Scientist: What is the target?

Colleague: The bifunctional protein PyrR from Actinomycetota, possibly just one domain of it. Our binder is a nanobody.

Scientist: Here are the sequences, each numbered sequentially, without antibody numbering.

Target: MEEKIVLDSEDLWRTLVRIAHEIVEKNAGSEIAVVGIHRRGAVLAARLKDLVSELVSAPVPLGDVDISFYRDDASTHTQPVVHASHIDFPVAGRTIVLVDDVLYTGRTVRAGIEALFDYGRPDRIQLAVLADRGHRELPFRPDYVGKNFPTAREERVNVRVEELDGVDEVTISQPQEGARSAPVQDRRDADRDNPSAGLEAPRG

Starting nanobody: EVQLVESGGGVVQPGGSLRLSCVASRITLEGDIMAWYRQTPGNQRDWLATIFPDGDTYYADSVKGRFTVSRDNAKNTVYLQMNSLRPEDTALYYCRDVSNGYWGQGTLVTVSS

Folding the sequences together gives this model.
């Protein structure tokens, strides 16, 4: 598999610093909390929370949501009640910055928003993504974008974070020949199939 | 104020095992993403392992299969079980609270033949 690095570790850090400044600028006078979508979104959210907290000179609450049920919809018979979401602060009266690594169809974002509403009604939800690869199937636009990567449907945008992958980077990879014979729609549909994406292997 | 305190380091022969502990004070680790790193003199810290609140774990290739990270929320503690130790595992080992951005002070592991 051939990969091209499109953001290296310094690029990724500078991008997060820029996004943190944008978050503070857009939300002056509001209470902010940051919520990450598992897994890599949760790590990026922790970093953004630290940056925002430093900029506003105040603690910023951090939470995370696990939408594995949504990502495993093709295997609904194995849908355990997921309790891995962690939000121990009131969401009411706050602007919630929901963080994910890659924005694709918008289906993961929809699931993340649904998960947030189980905890209450925030004043506002904003979306921050490190990479937007296009191919939207729902009417979502991020409020904060690291970088737009126009890609073919069969390409993948890979976000890697040190805490899970040992390196900070964003790459674009081409599919293997066998991968091209697989239904592309399964991948667009939030990886609902138990794909070649190696759900058990890369997740640890 | 907030402290992460590593312990369990020491001297061990190649092929041996050690279990490191990281105990937190002034914060509750339940709900936090926790990680282990190590550092040799003159080098940057190397990431080794991460554990999520739900128990999912991730490992660097250099330690996968030999090291196991785990947590005990009742004891506010994270562990690193290190098996099949090699001389190149000699380092200062650090616990990190990824969610809150805290580092421990480190515990030394020496693997000597």
């Amino acid at each position: 598999m051939e990969e091209k690095i499109v953001l290296d570790s310094e690029d990724l850090w500078r991008t997060l610093v820029r996004i943190a400044h944008e978050i503070v600028e857009k939300n002056a006078g509001s209470e902010i909390a940051v919520v990450g979508i598992h897994r890599r979104g949760a790590v990026l959210a922790a970093r953004l929370k630290d940056l925002v907290s430093e900029l506003v000179s105040a603690p910023v609450p951090l939470g995370d949501v696990d939408i594995s049920f949504y990502r495993d919809d093709a295997s609904t018979h194995t849908q355990p009640v997921v309790h891995a979401s962690h939000i121990d602060f009131p969401v009411a009266g706050r602007t919630i910055v929901l963080v994910d690594d890659v924005l694709y169809t918008g289906r993961t974002v929809r699931a993340g928003i649904e998960a947030l509403f189980d905890y209450g009604r925030p004043d506002r939800i904003q979306l921050a993504v490190l990479a937007d690869r296009g191919h939207r199937e729902l009417p979502f636009r991020p409020d904060y974008v690291g970088k737009n990567f126009p890609t073919a449907r069969e390409e993948r945008v890979n976000v890697r974070v040190e805490e899970l992958d040992g390196v900070d980077e964003v790459t674009i990879s081409q599919p293997q020949e066998g991968a091209r014979s697989a239904p592309v729609q399964d991948r667009r549909d939030a990886d609902r199939d138990n794909p070649s994406a190696g759900l058990e292997a890369p997740r640890g | 104020e907030v402290q992460l305190v590593e312990s369990g380091g020491g001297v061990v022969q190649p092929g041996g095992s050690l279990r490191l502990s990281c105990v937190a004070s002034r914060i509750t680790l339940e709900g936090d993403i926790m990680a282990w790193y190590r550092q040799t003199p003159g080098n940057q810290r190397d990431w080794l392992a991460t554990i999520f609140p739900d128990g999912d774990t991730y490992y660097a290739d250099s330690v996968k299969g030999r090291f196991t990270v785990s947590r005990d929320n009742a004891k506010n503690t994270v562990y690193l079980q290190m098996n099949s130790l090699r001389p190149e595992d000699t380092a200062l080992y650090y616990c990190r609270d990824v969610s809150n951005g805290y580092w421990g002070q480190g515990t030394l592991v020496t693997v000597s033949s």

Where does it sit?

Colleague: Between the target's helical R39, A42 and K49 and its acidic loop, E162 to G166. All structures and outcomes here come from computation, with nothing measured.

Scientist: The first round swaps binder residues G31S in CDR1, F52E in CDR2 and S99W in CDR3. Is that neutral for binding?

Colleague: No, it's predicted to be very detrimental, with no reliable pose. F52 lay against the target's R39 and L164, S99's backbone hydrogen-bonded to K49, and G31 grazed H86. Lost packing or added bulk could be responsible.

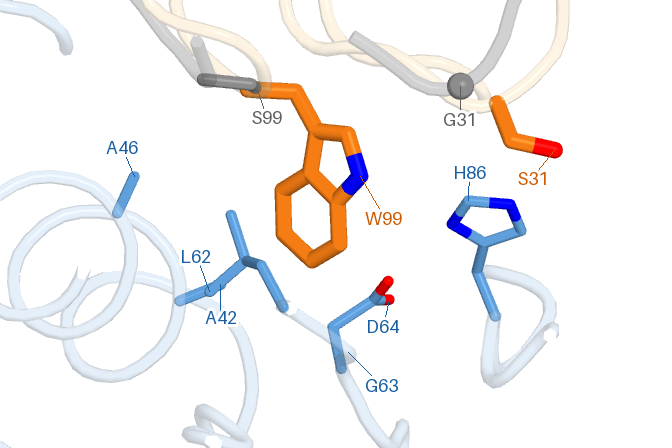
S99W and G31S near target A46, L62 and H86, with old side chains gray, new ones orange and target residues blue. Only one of the repeated predictions is pictured each time, with dashes for its possible hydrogen bonds; the discussion ignores those that don't recur across predictions.

Scientist: Predict how I33Y in CDR1 with R96S in CDR3 affects complex formation.

Colleague: It's predicted to be strongly disfavoured. Y33 adds target A46 to its A42 contact, but S96 gives up the salt bridge to E163, and framework Y37 loses E162. That acidic loop may need a positive partner.

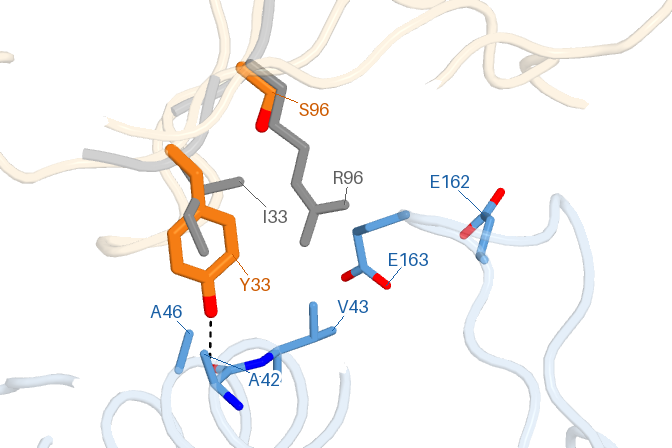
I33Y and R96S near target A42, A46 and E163.

Scientist: Can I order D54Y in CDR2 with N100F in CDR3 without losing binding?

Colleague: No, predicted binding drops sharply, and no pose is dependable. D54 formed a salt bridge with target R39, while N100 brushed K49 and D50. Aromatic rings may suit these charged surroundings poorly.

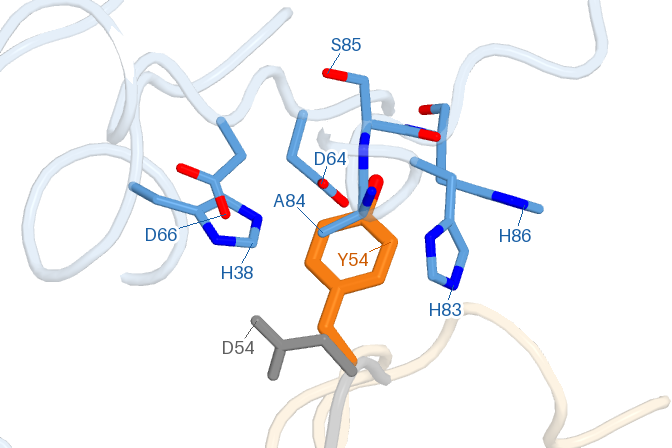
D54Y, laid onto the earlier pose, near target D66 and A84.

Scientist: True or false: with D56W in CDR2, it no longer binds as well.

Colleague: False; it's predicted to bind better, and becomes the current lead. Tryptophan surrenders a salt bridge to target R39 but still packs there, and reaches D191, R192 and N194. Its broader surface probably outweighs both that loss and binder Y58's vanished hydrogen bond to R39.

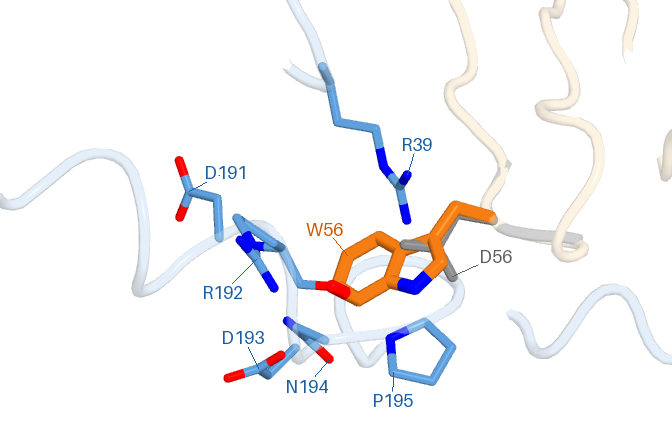
D56W near target R39, D191 and N194, with the old binder laid onto the new pose.

Scientist: Are T50N and F52R, both in CDR2, neutral together?

Colleague: No, they're predicted to be very harmful, leaving no trustworthy pose. T50 hydrogen-bonded to the target's E163 backbone, and both residues touched L164. Arginine at 52 might also repel R39.

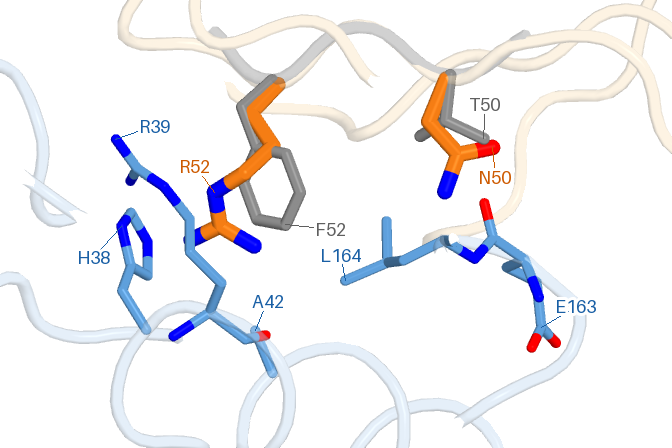
F52R and T50N, laid onto the earlier pose, near target R39, E163 and L164.

Scientist: What does S99T do to complex formation?

Colleague: It's predicted to leave it about unchanged, so the current lead stays. The pose shifts, but threonine, like serine in this design, only skims target A46, K49 and L62.

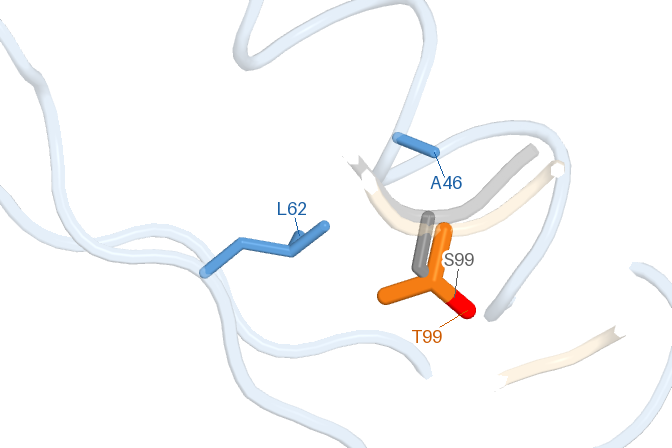
S99T near target A46 and L62.

Scientist: Can I safely order G31N with S99Q?

Colleague: Yes, predicted binding improves, and both carry forward. N31 packs against and hydrogen-bonds to target H86. Q99 reaches L62 and hydrogen-bonds to D64 and, through its backbone, K49. Although binder I33 loosens from A42, the amides seem to bridge gaps the smaller residues left.

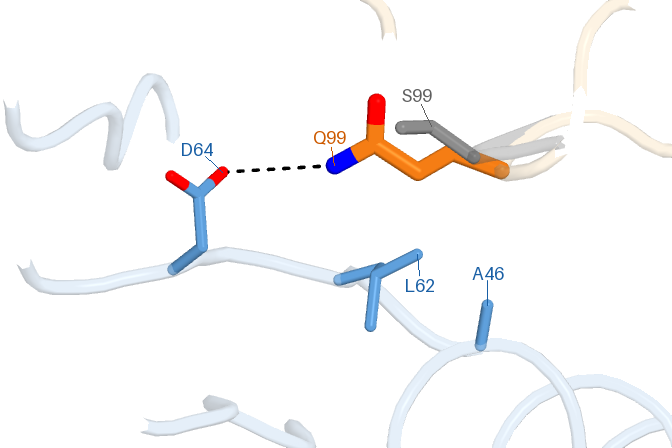
S99Q near target L62 and D64.

Scientist: True or false: Y58F in CDR2 with R96L weakens binding.

Colleague: True, predicted binding is far weaker, with no credible pose. Y58 rested on target L164, which phenylalanine could plausibly manage. Leucine cannot replace R96's salt bridges to E162 and E163, making it the likelier cause, though that isn't isolated.

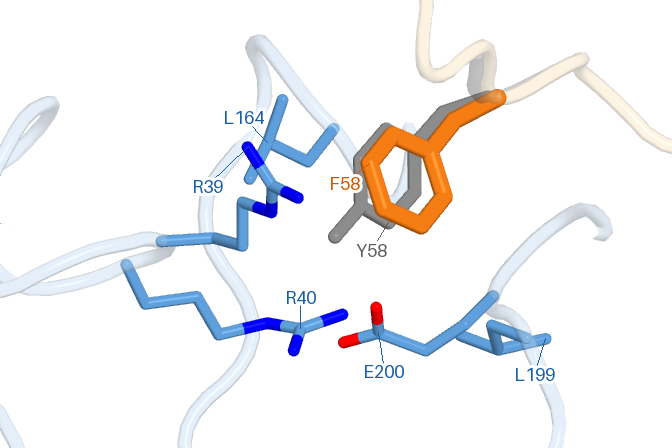
Y58F, laid onto the earlier pose, near target R39 and L164.

Scientist: Are P53A and T57A in CDR2, plus G101S in CDR3, neutral?

Colleague: No, they're predicted to be beneficial, giving us a new current lead. S101 gains a hydrogen bond to target D50, though binder R96 loses its E162 bridge. Position 53 makes no lasting contact, and 57 moves from grazing L199 to grazing S196 and G198. The new bond may explain the gain, but the swaps share the credit.

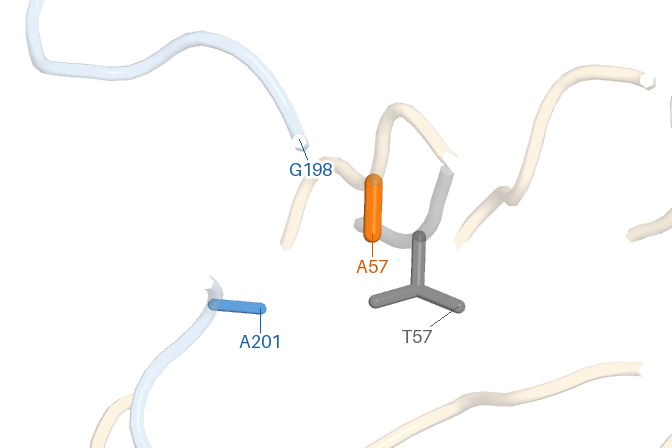
T57A near target G198 and A201.

Scientist: Predict complex formation with T50N alone.

Colleague: It's predicted to be heavily disfavoured, and the pose becomes uncertain. Threonine offers a hydroxyl for the target's E163 backbone and a methyl for L164. Asparagine is polar too, but apparently cannot match that fit.

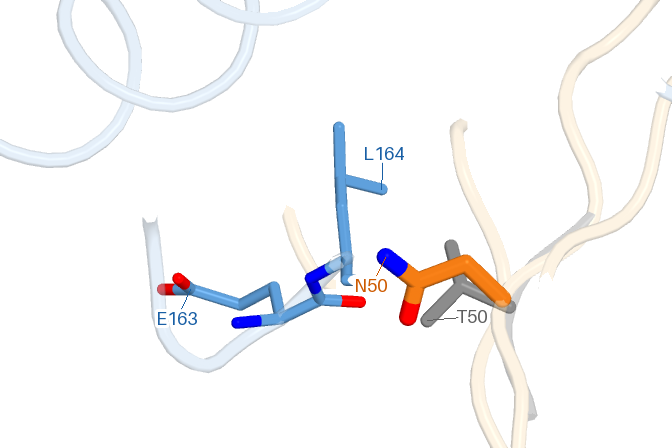
T50N, laid onto the earlier pose, near target E163 and L164.

Scientist: Could I order F52E alone without worrying?

Colleague: No, binding is expected to drop. Glutamate gains a salt bridge to target R39 and a hydrogen bond to H38, but abandons L164. The pose shifts and binder Q99 loses its bond to D64. The ring's packing seems worth more than the new polar contacts.

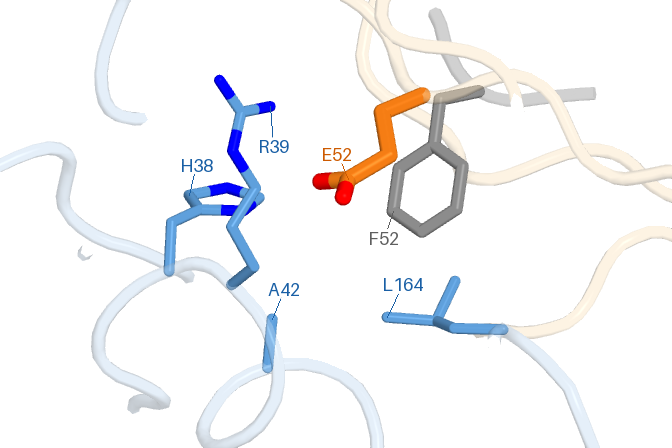
F52E near target H38, R39 and L164.

Scientist: True or false: N31Q with W56I binds less well.

Colleague: False; it's predicted to bind about as well, in a shifted pose. Q31 touches target H86 without the hydrogen bond. I56 packs against R39, by now tryptophan's only steady partner. We keep the current lead.

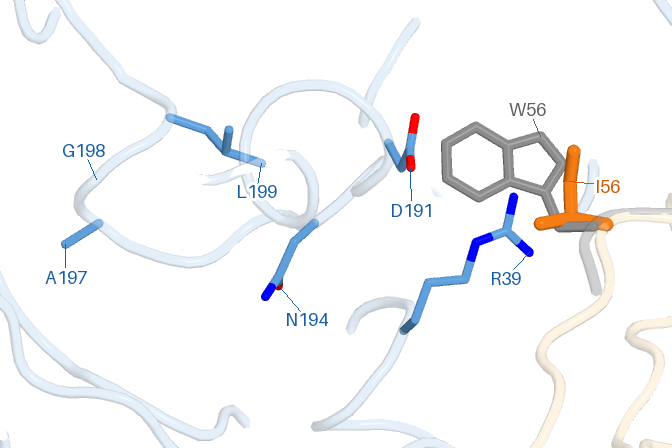
W56I near target R39 and D191.

Scientist: Is the combination of N31S, T50V and A57G neutral?

Colleague: No, it's predicted to be severely detrimental, without a convincing pose. Valine keeps threonine's shape but lacks the hydroxyl for the target's E163 backbone. Serine may also fall short of H86, and glycine may loosen CDR2, so the blame is unresolved.

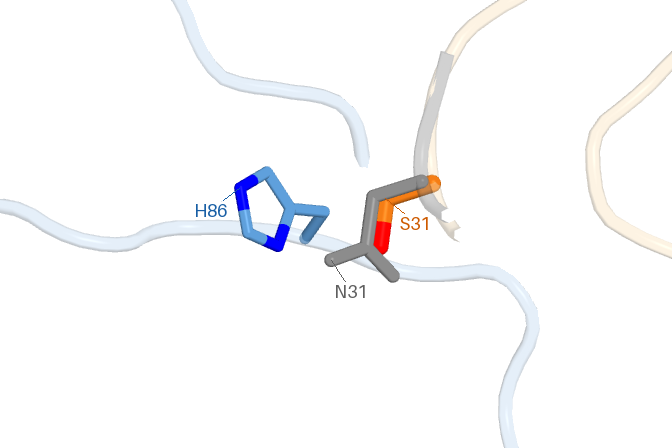
N31S, laid onto the earlier pose, near target H86.

Scientist: How would I33R with D54S and G55R in CDR2 affect the complex?

Colleague: Its formation is predicted to be strongly disfavoured, with no settled pose. I33 only brushed target A42, and G55 had no stable contact. Removing D54's salt bridge while adding two arginines may make this face too positive for R39.

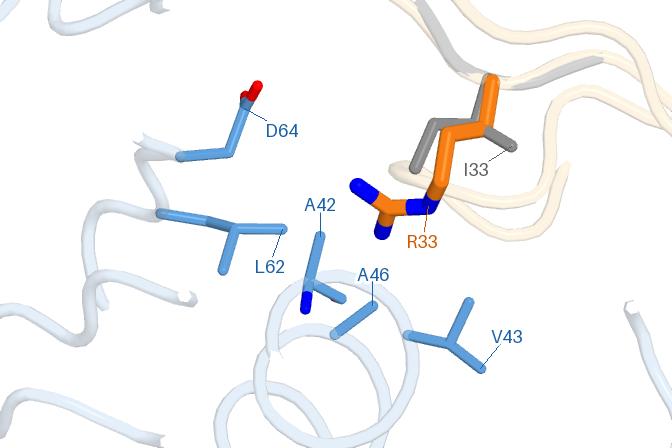
I33R, laid onto the earlier pose, near target A42, L62 and D64.

Scientist: Can I order W56E without losing binding?

Colleague: Yes, predicted binding holds about steady, and the current lead remains. Glutamate packs against target R39 and forms a salt bridge, perhaps compensating for the missing ring.

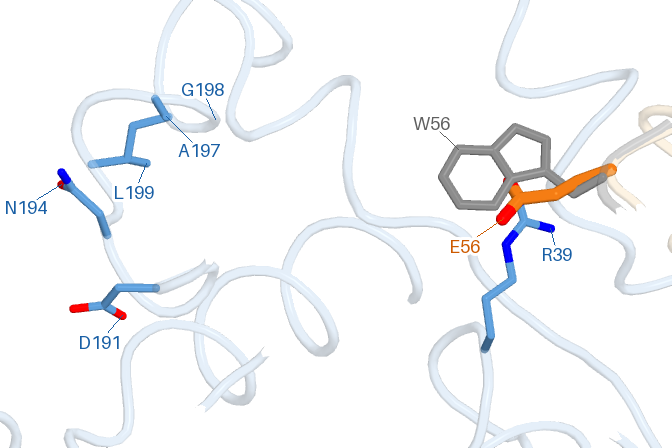
W56E near target R39 and D191.

Scientist: Which design is best overall?

Colleague: The one carrying G31N, P53A, D56W, T57A, S99Q and G101S. It's predicted to bind far better than the start, with a confidently modelled interface.

Final nanobody: EVQLVESGGGVVQPGGSLRLSCVASRITLENDIMAWYRQTPGNQRDWLATIFADGWAYYADSVKGRFTVSRDNAKNTVYLQMNSLRPEDTALYYCRDVQNSYWGQGTLVTVSS

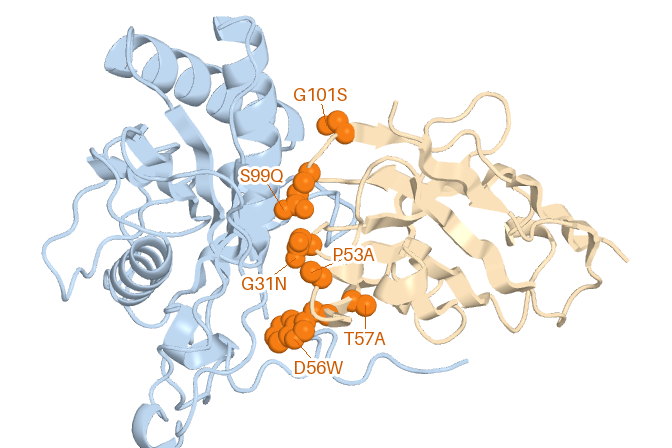
The final complex, with the target pale blue, the binder pale orange and changed side chains as orange spheres.

Scientist: So what does this target want?

Colleague: The predictions favour gripping its acidic loop with the binder's aromatic Y37, W47 and Y58, a hydroxyl at T50 and a positive R96. Around target R39, they favour an aromatic F52 and an acidic D54, while position 56 accepts tryptophan, glutamate or, alongside N31Q, isoleucine. At the edges, they favour the binder's polar N31, Q99 and S101 reaching target H86, D64 and D50. Avoid asparagine at 50 and glutamate at 52, each predicted to hurt alone. Be wary of removing the charges at 54 and 96 or adding arginines near R39, though that evidence comes only from combined swaps.